Interviewer: The target is a Ner winged helix-turn-helix DNA-binding domain-containing protein from Gammaproteobacteria, possibly just one domain of it.

Target sequence: MNYESIHTALKSNDLNWCVAATAIGCSPALVMNVCARRTTSRKVANGLSALTGLSVSELFPDQPQYTEHGPSEARASKVEKARLLLSKSA

Starting minibinder, 78 residues: SSELSLIDSEDIREILSELSGAIYLFFSALKNGDEENAAEALQVIIELIAQIFSLTNGDEDAFYEFFELFLKIIKENG

Computed backbone of the complex, before any changes:
């Protein structure tokens, strides 16, 4: 979604840039710049997903790193997936 | 940079980058007739200017250096 569409989604939830930023716990400039693709933030991407009810991949399809796990996060994610498989098999 | 000799810090560089983005988005919203989005961007611009004023700590020379860069940012994004 582009910057204007994300703003429209916020308005549909009775929000704006400043209120969304307060709820997420960051500056409004950061939220706006992430939505405009001037910078990146997982915190902002995840917060906007929660506030709009849209997935991170729907909001930011051009930013696959938001849905990827870093090396330590990738290991923790793999452990969690393995635990789920073991619980299903049991 | 040399233009920011008095307030050359990572914090100032970050605020200027945010300000450049906010000014771009303000003019973009005006161009699109999105008055509500433009008003929100303007509020963010004012808040960023207030942060820079606080960082100059009442030093008029530092503030004038910033103001010249602010005008340059407006020219580049307006």
């Amino acid at each position: 979604m582009n910057y204007e569409s994300i703003h429209t989604a916020l308005k549909s939830n009775d929000l704006n840039w400043c209120v969304a930023a307060t709820a997420i716990g960051c500056s409004p400039a950061l939220v706006m710049n992430v939505c405009a693709r001037r910078t990146t933030s997982r915190k902002v991407a995840n917060g906007l997903s929660a506030l709009t009810g849209l997935s991170v991949s729907e909001l930011f399809p051009d930013q696959p790193q938001y849905t990827e796990h870093g090396p330590s996060e990738a290991r923790a994610s793999k452990v969690e997936k393995a635990r789920l498989l073991l619980s299903k098999s049991a | 940079s040399s233009e920011l000799s008095l307030i050359d810090s990572e914090d100032i560089r970050e605020i200027l980058s945010e300000l450049s983005g906010a000014i771009y988005l303000f003019f973009s919203a005006l161009k699109n007739g999105d008055e509500e989005n433009a008003a929100e961007a303007l509020q963010v611009i004012i808040e960023l200017i207030a942060q820079i004023f606080s960082l100059t700590n009442g030093d008029e020379d530092a503030f004038y250096e910033f103001f010249e860069l602010f005008l340059k940012i407006i020219k580049e994004n307006g």

Where is the site?

Designer: The binder's first two helices cover a mostly helical surface, including the target's Tyr3, His7, Lys11, Trp17 and the stretch from Pro28 to Ala36. All structures and outcomes here are computed, and nothing is measured. Each trial mutates the incumbent, the best binder so far, and is compared with it.

Interviewer: We begin with leucine in place of Phe26, lysine in place of Asn32 and glutamate in place of Gln51. Only Asn32 reaches the target, grazing Glu4. Is this a better or worse binder?

Designer: A worse one, as predicted. Lys32 forms a salt bridge with the target's Glu4, while the other two make no lasting contact. These contacts don't explain the loss.

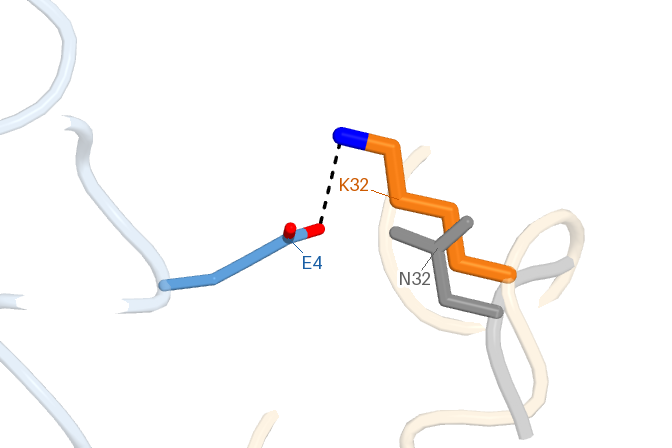
Lysine in place of Asn32 near the target's Glu4, with the old side chain gray, the new orange and target residues blue. Here and below, any dashes link polar atoms that lie close in one sampled model; the text goes by what most predictions agree on, which may be fewer bonds.

Interviewer: Next come lysine in place of Asn32, glutamine in place of Asn37 and methionine in place of Glu47. Glu47 brushes the target's Pro28; Asn37, in helix 2, hydrogen-bonds to its Tyr3 and Trp17 and rests against Tyr3 and His7. Stronger or weaker?

Designer: Far weaker in the prediction, with no reliable bound arrangement. Asn37 has the most contacts to lose, but this trial can't separate the mutations.

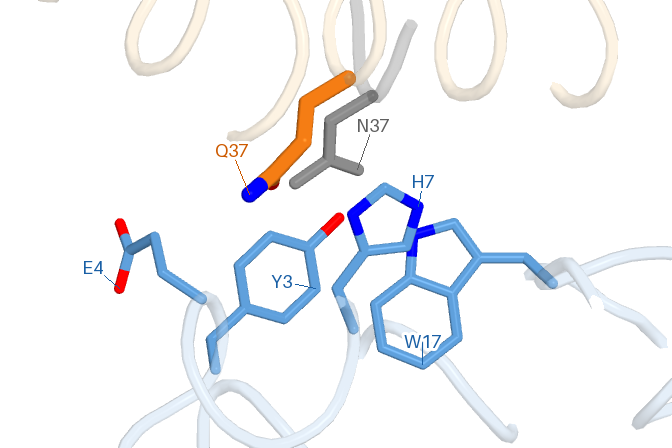
Glutamine in place of Asn37, with the target's Tyr3, Glu4, His7 and Trp17.

Interviewer: Does glutamine in place of Asn37 alone, at those same hydrogen bonds, push affinity up or down?

Designer: Predicted affinity goes far down, again without a trustworthy pose. Glutamine has the same amide on a longer arm, so it probably fits those partners poorly.

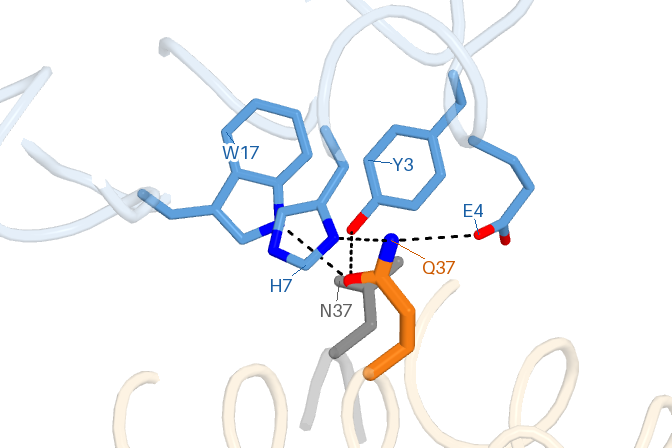
Glutamine in place of Asn37 beside the target's Tyr3, Glu4, His7 and Trp17.

Interviewer: Take leucine in place of Phe26 alone, a helix 1 position without lasting target contact. Should it keep, gain or lose binding?

Designer: It is expected to lose binding. Leucine doesn't engage the target either, and the binder's Asn37 even gains a hydrogen bond to the target's His7. Perhaps phenylalanine supports the binder's own fold.

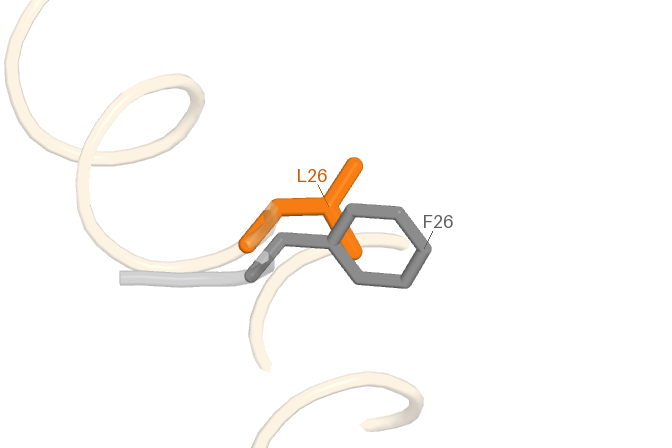
Leucine in place of Phe26, with no target residue close enough to draw.

Interviewer: Leu25, in helix 1, lies against the target's Tyr3, Met32 and Ala36. With proline in place of Leu25, would the grip loosen?

Designer: Yes, the modelled grip loosens greatly, and no dependable complex emerges. Proline likely both disrupts the helix and gives up leucine's hydrophobic reach.

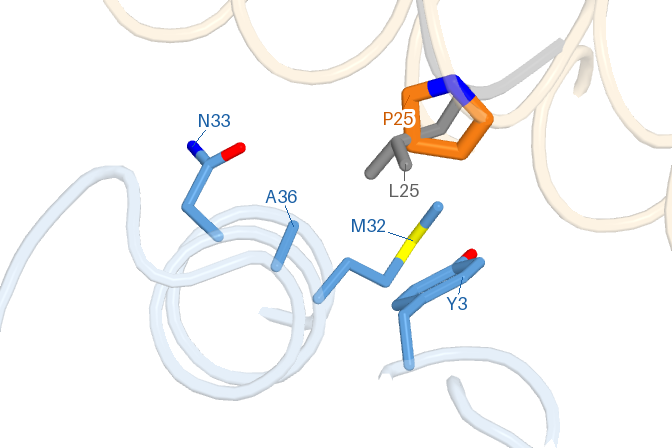
Proline in place of Leu25, overlaid on the earlier pose, with the target's Tyr3, Met32, Asn33 and Ala36.

Interviewer: Does threonine in place of Asn37, the partner of the target's Tyr3 and Trp17, strengthen or weaken the complex?

Designer: It greatly weakens the predicted complex, leaving the pose uncertain. Threonine is polar too, but short and branched, and presumably can't reproduce those hydrogen bonds.

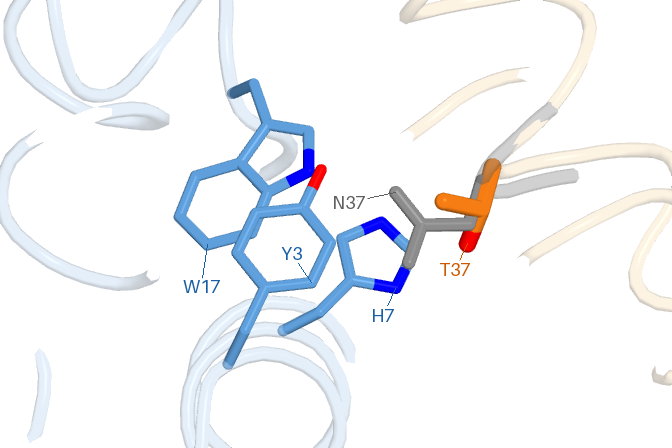
Threonine in place of Asn37, overlaid on the earlier pose, with the target's Tyr3, His7 and Trp17.

Interviewer: Ala22, in helix 1, just grazes the target's Asn33. Does valine in place of Ala22 make a better or worse binder?

Designer: A better one, computationally, and it becomes the incumbent. Valine nestles against the target's Ala29 and Met32, probably filling a small hydrophobic gap. The binder's Leu48 now meets Ala29 too, and its Glu18 gains a backbone hydrogen bond with the target's Asn33.

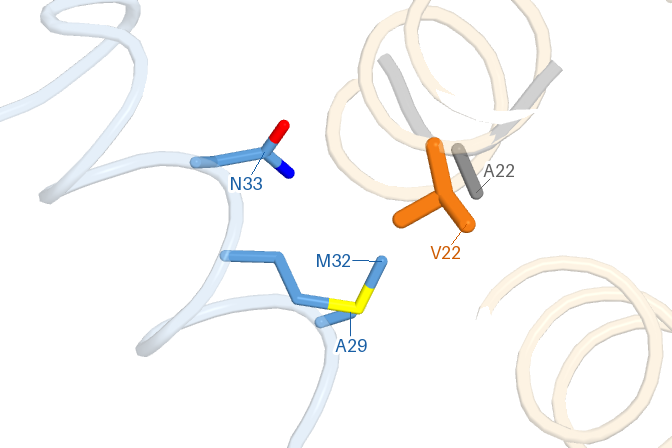
Valine in place of Ala22, with the target's Ala29, Met32 and Asn33.

Interviewer: Now consider lysine in place of Asn32, methionine in place of Phe63 and glutamine in place of Gly78. Asn32 skims the target's Glu4; Phe63, in helix 3, and the terminal Gly78 have no lasting contact. Stronger or weaker than the incumbent?

Designer: Predicted to be stronger, so all three join Val22 in the incumbent. Lys32 forms a salt bridge with Glu4, the other two stay off the target, and the binder's Glu18 loses a hydrogen bond to the target's Ser27. The bridge may help, but no trial isolates it.

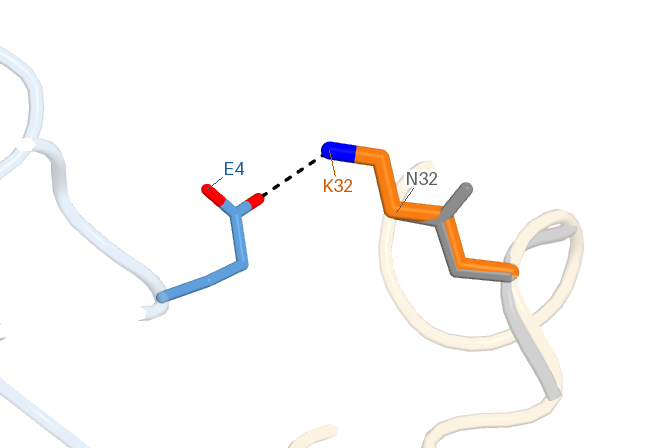
Lysine in place of Asn32, with the target's Glu4.

Interviewer: Glu47, in helix 2, only brushes the target's Pro28. Does serine in place of Glu47 move affinity up or down?

Designer: Neither, the prediction suggests, so the incumbent stays. Serine loses even that touch, which apparently contributes little.

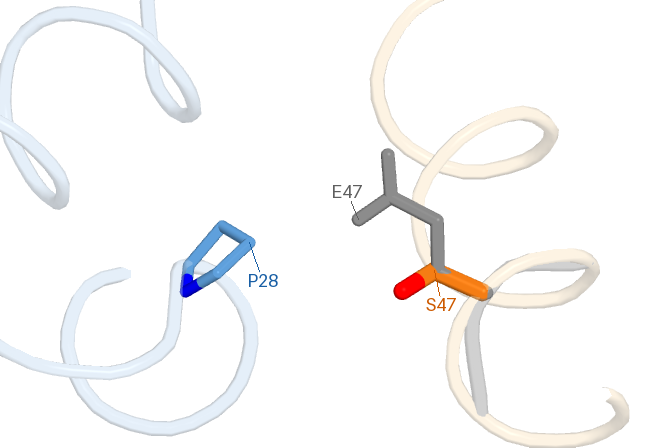
Serine in place of Glu47, with the target's Pro28.

Interviewer: What about lysine in place of both Glu36 and Glu40, with aspartate in place of Glu47, beside the target's Pro28? Glu36 forms a salt bridge with the target's Lys11. Glu40 lies against its His7, Asn16 and Trp17, hydrogen-bonding to His7 and the Trp17 backbone. Keep, gain or lose?

Designer: Expect a large loss of binding, with no credible pose. Plausibly Lys36 repels the target's Lys11 and Lys40 can't accept hydrogen bonds, though their shares are unknown.

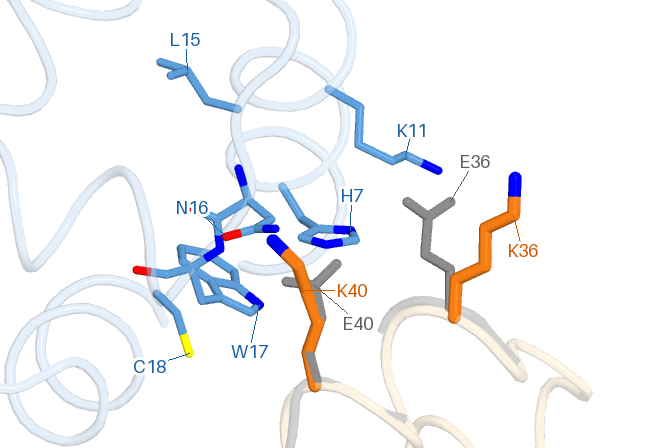
Lysines in place of Glu36 and Glu40, overlaid on the earlier pose, with the target's His7, Lys11, Leu15, Asn16, Trp17 and Cys18.

Interviewer: Then we have lysine in place of Ile7, glutamine in place of Asn37 and threonine in place of Leu48. Ile7 is in a loop off the interface, Asn37 bonds to the target's Tyr3 and Trp17, and Leu48 covers its Ala29. Would the grip loosen?

Designer: Yes, the predicted grip is far looser. Gln37 keeps the Tyr3 bond but loses Trp17, Thr48 hardly reaches Ala29, and Lys7 stays off the target. Glutamine's earlier result alone makes it a likely contributor.

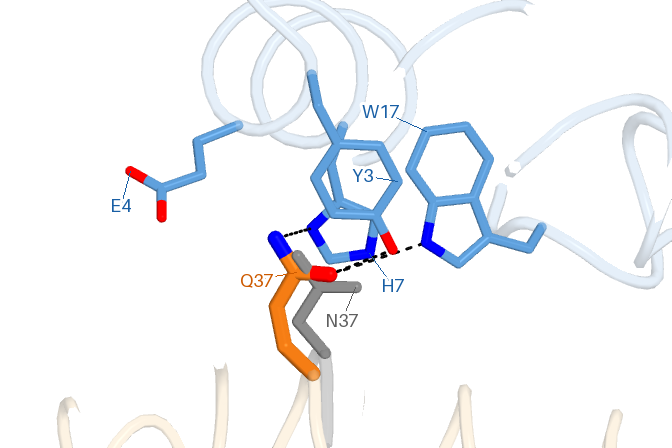
Glutamine in place of Asn37, with the target's Tyr3, Glu4, His7 and Trp17.

Interviewer: Does leucine in place of Glu40, which bonds to the target's His7 and Trp17 backbone, strengthen or weaken the complex?

Designer: It weakens the modelled complex. Leucine still leans on the target's Asn16 and Trp17 but can't make those hydrogen bonds, and the binder's Val22 slips off the target's Met32. Packing alone seems insufficient here.

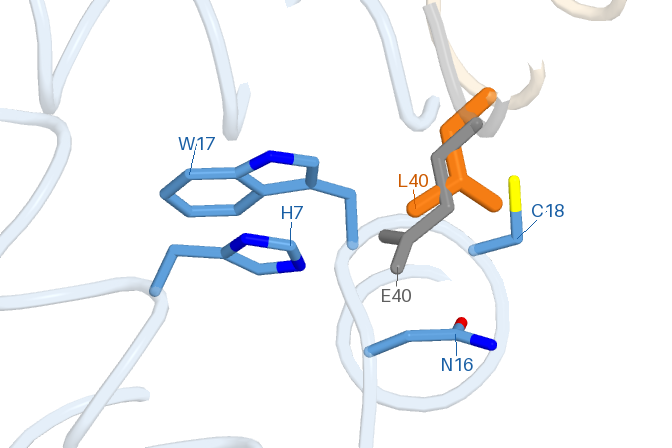
Leucine in place of Glu40, with the target's His7, Asn16, Trp17 and Cys18.

Interviewer: Consider glutamine in place of Gly21 and histidine in place of both Glu40 and Ala41. Besides Glu40's hydrogen bonds, Gly21 skims the target's Asn33 and Arg38, and Ala41 its Met32. Better or worse?

Designer: Far worse by prediction, with no reliable placement. Enlarging two tiny residues may crowd the interface, but Glu40's carboxylate disappears as well.

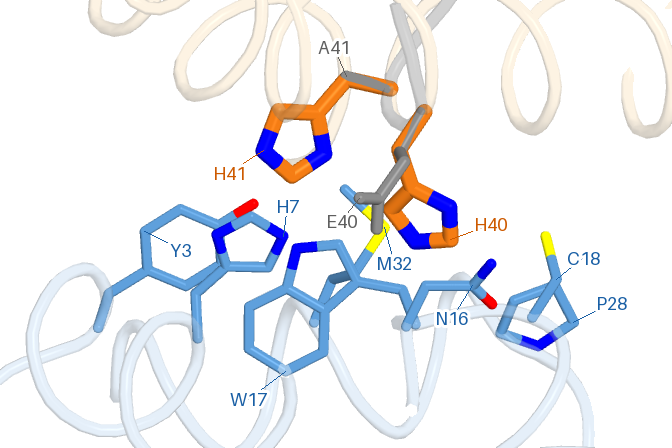
Histidines in place of Glu40 and Ala41, overlaid on the earlier pose, with the target's Tyr3, His7, Asn16, Trp17, Cys18, Pro28 and Met32.

Interviewer: And glutamine in place of Asn37, lysine in place of Ala41 and methionine in place of Gln43? Asn37 bonds to the target's Tyr3 and Trp17, while Ala41 grazes its Met32 and Gln43 its Cys18. Stronger or weaker?

Designer: Far weaker, as modelled. Gln37 bonds to the target's His7 and Trp17, Lys41 takes over Tyr3, and Met43 makes no lasting contact. The binder's Glu36 loses its salt bridge and Glu40 its His7 bond, so the new bonds seem to come at the old network's expense.

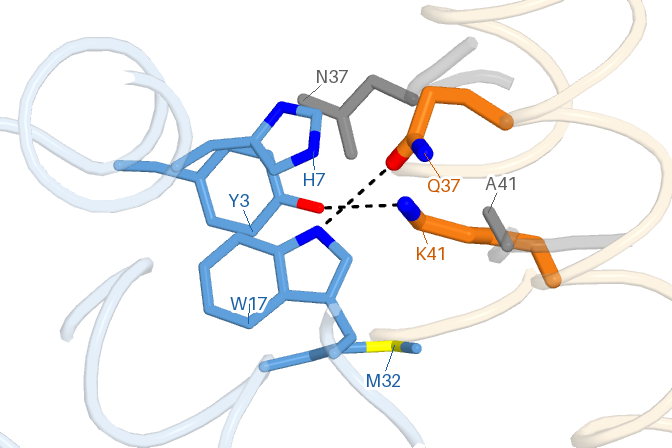
Glutamine in place of Asn37 and lysine in place of Ala41, with the target's Tyr3, His7, Trp17 and Met32.

Interviewer: Does arginine in place of Glu47, lightly touching the target's Pro28, push affinity up or down?

Designer: Neither direction, in the prediction, and the incumbent stays. Arginine reaches the target's Cys18 to no evident benefit. With serine also neutral, this position looks tolerant.

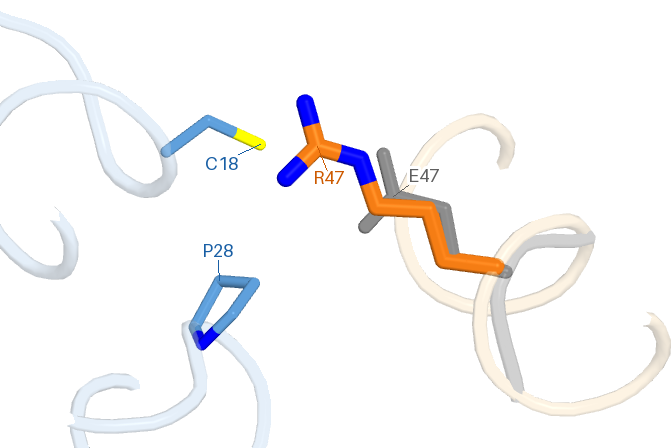
Arginine in place of Glu47, with the target's Cys18 and Pro28.

Interviewer: Next are aspartate in place of Ser17, histidine in place of Glu18 and isoleucine in place of Glu40. Ser17 grazes the target's Arg38, Glu18 meets its Ala29 and Asn33, and Glu40 bonds to its His7 and Trp17. Keep, gain or lose?

Designer: It is predicted to lose much binding. Asp17 remains peripheral and His18 adds contact with the target's Leu30, but Ile40 retains only packing against Trp17. The binder's Val22 and Val44 both leave the target's Met32. That echoes leucine at 40, though the other mutations may contribute.

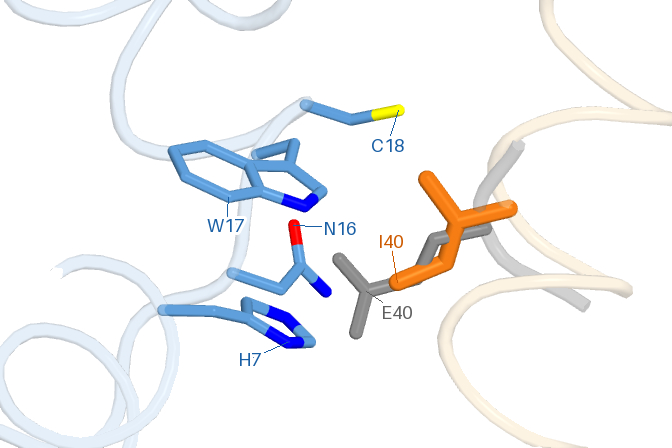
Isoleucine in place of Glu40, with the target's His7, Asn16, Trp17 and Cys18.

Interviewer: Val22 sits against the target's Ala29 and Met32. With tyrosine in place of Val22, would the grip loosen?

Designer: Yes, drastically in the model, which finds no convincing pose. A space that suits valine better than alanine is probably too small for an aromatic ring.

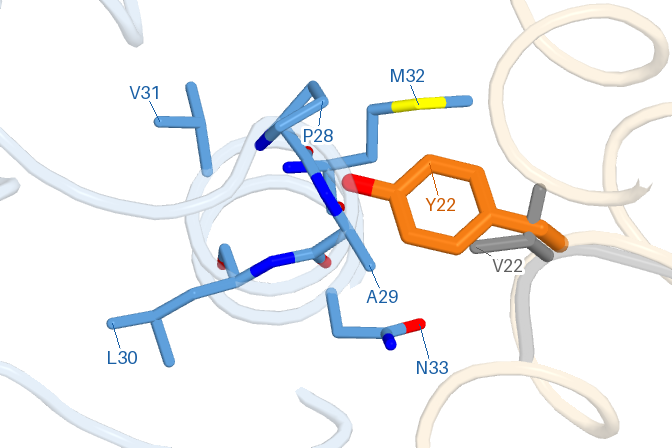
Tyrosine in place of Val22, overlaid on the earlier pose, with the target's Pro28 through Asn33.

Interviewer: Take tryptophan in place of Glu18, glutamate in place of Gly21 and asparagine in place of Lys32. Glu18 meets the target's Ala29 and Asn33, Gly21 skims its Asn33 and Arg38, and Lys32 pairs with its Glu4. Does the complex strengthen or weaken?

Designer: The computed complex weakens greatly, and the binder shifts. Trp18 spreads over the target's Tyr3, Met32, Asn33 and Ala36, Glu21 just brushes Arg38, and the Glu4 bridge disappears. The binder's Val22 loses its packing and Leu25 leaves Tyr3, so the added bulk may displace helix 1.

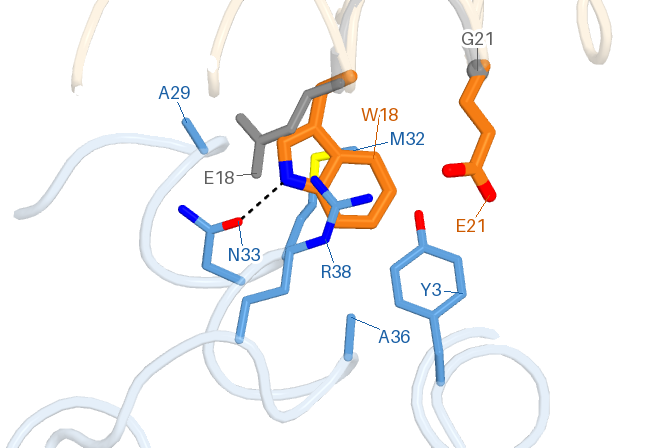
Tryptophan in place of Glu18 and glutamate in place of Gly21, with the old binder overlaid on the new pose and the target's Tyr3, Ala29, Met32, Asn33, Ala36 and Arg38.

Interviewer: Does arginine in place of Asn37, the hydrogen-bond partner of the target's Tyr3 and Trp17, give a better or worse binder?

Designer: Neither; predicted binding stays comparable, and the incumbent remains. Arginine bonds instead to the target's His7, Thr8 and Glu4 backbone, though it nears the like-charged Lys11. Its reach apparently offers compensation that glutamine and threonine don't.

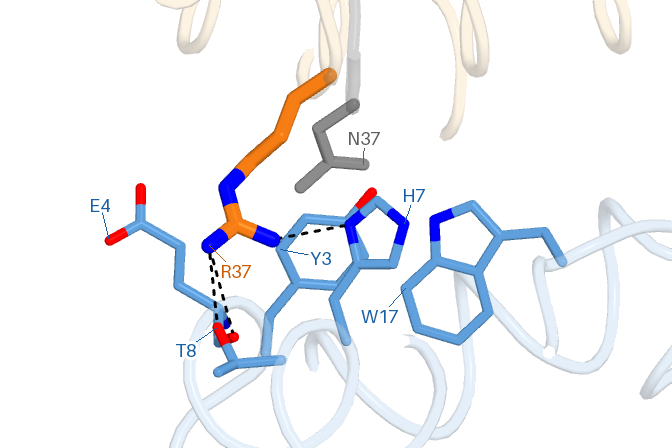
Arginine in place of Asn37, with the target's Tyr3, Glu4, His7, Thr8 and Trp17.

Interviewer: Which design is best overall?

Designer: The one carrying Val22, Lys32, Met63 and Gln78. It is predicted to bind far better than the start, with a confidently modelled interface.

Final sequence: SSELSLIDSEDIREILSELSGVIYLFFSALKKGDEENAAEALQVIIELIAQIFSLTNGDEDAMYEFFELFLKIIKENQ

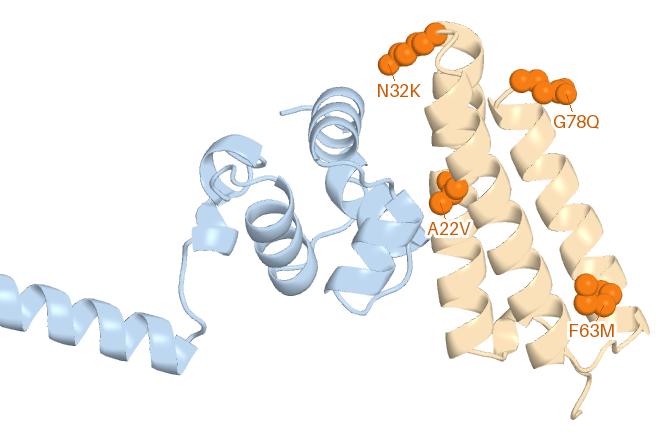
The final complex, with the target pale blue, the binder pale orange and side chains that differ from the start as orange spheres.

Interviewer: What does this target want from a binder?

Designer: The predictions favor close hydrophobic packing beside a precise polar network. The binder's Val22, Leu25, Val44 and Leu48 cover the patch around the target's Ala29 and Met32, with a modest side chain preferred at 22. Binder position 37 favors asparagine, bonding to the target's Tyr3 and Trp17, with arginine a comparable alternative. Position 40 favors glutamate, bonding to the target's His7 and Trp17 backbone. The binder's Lys32 and Glu36 complement the target's Glu4 and Lys11, although neither is tested alone, and position 47 is permissive.

The predictions argue against tyrosine at binder position 22, proline at 25, glutamine or threonine at 37, and hydrophobic replacements at 40. They also favor keeping the binder's Phe26, even without a lasting target contact.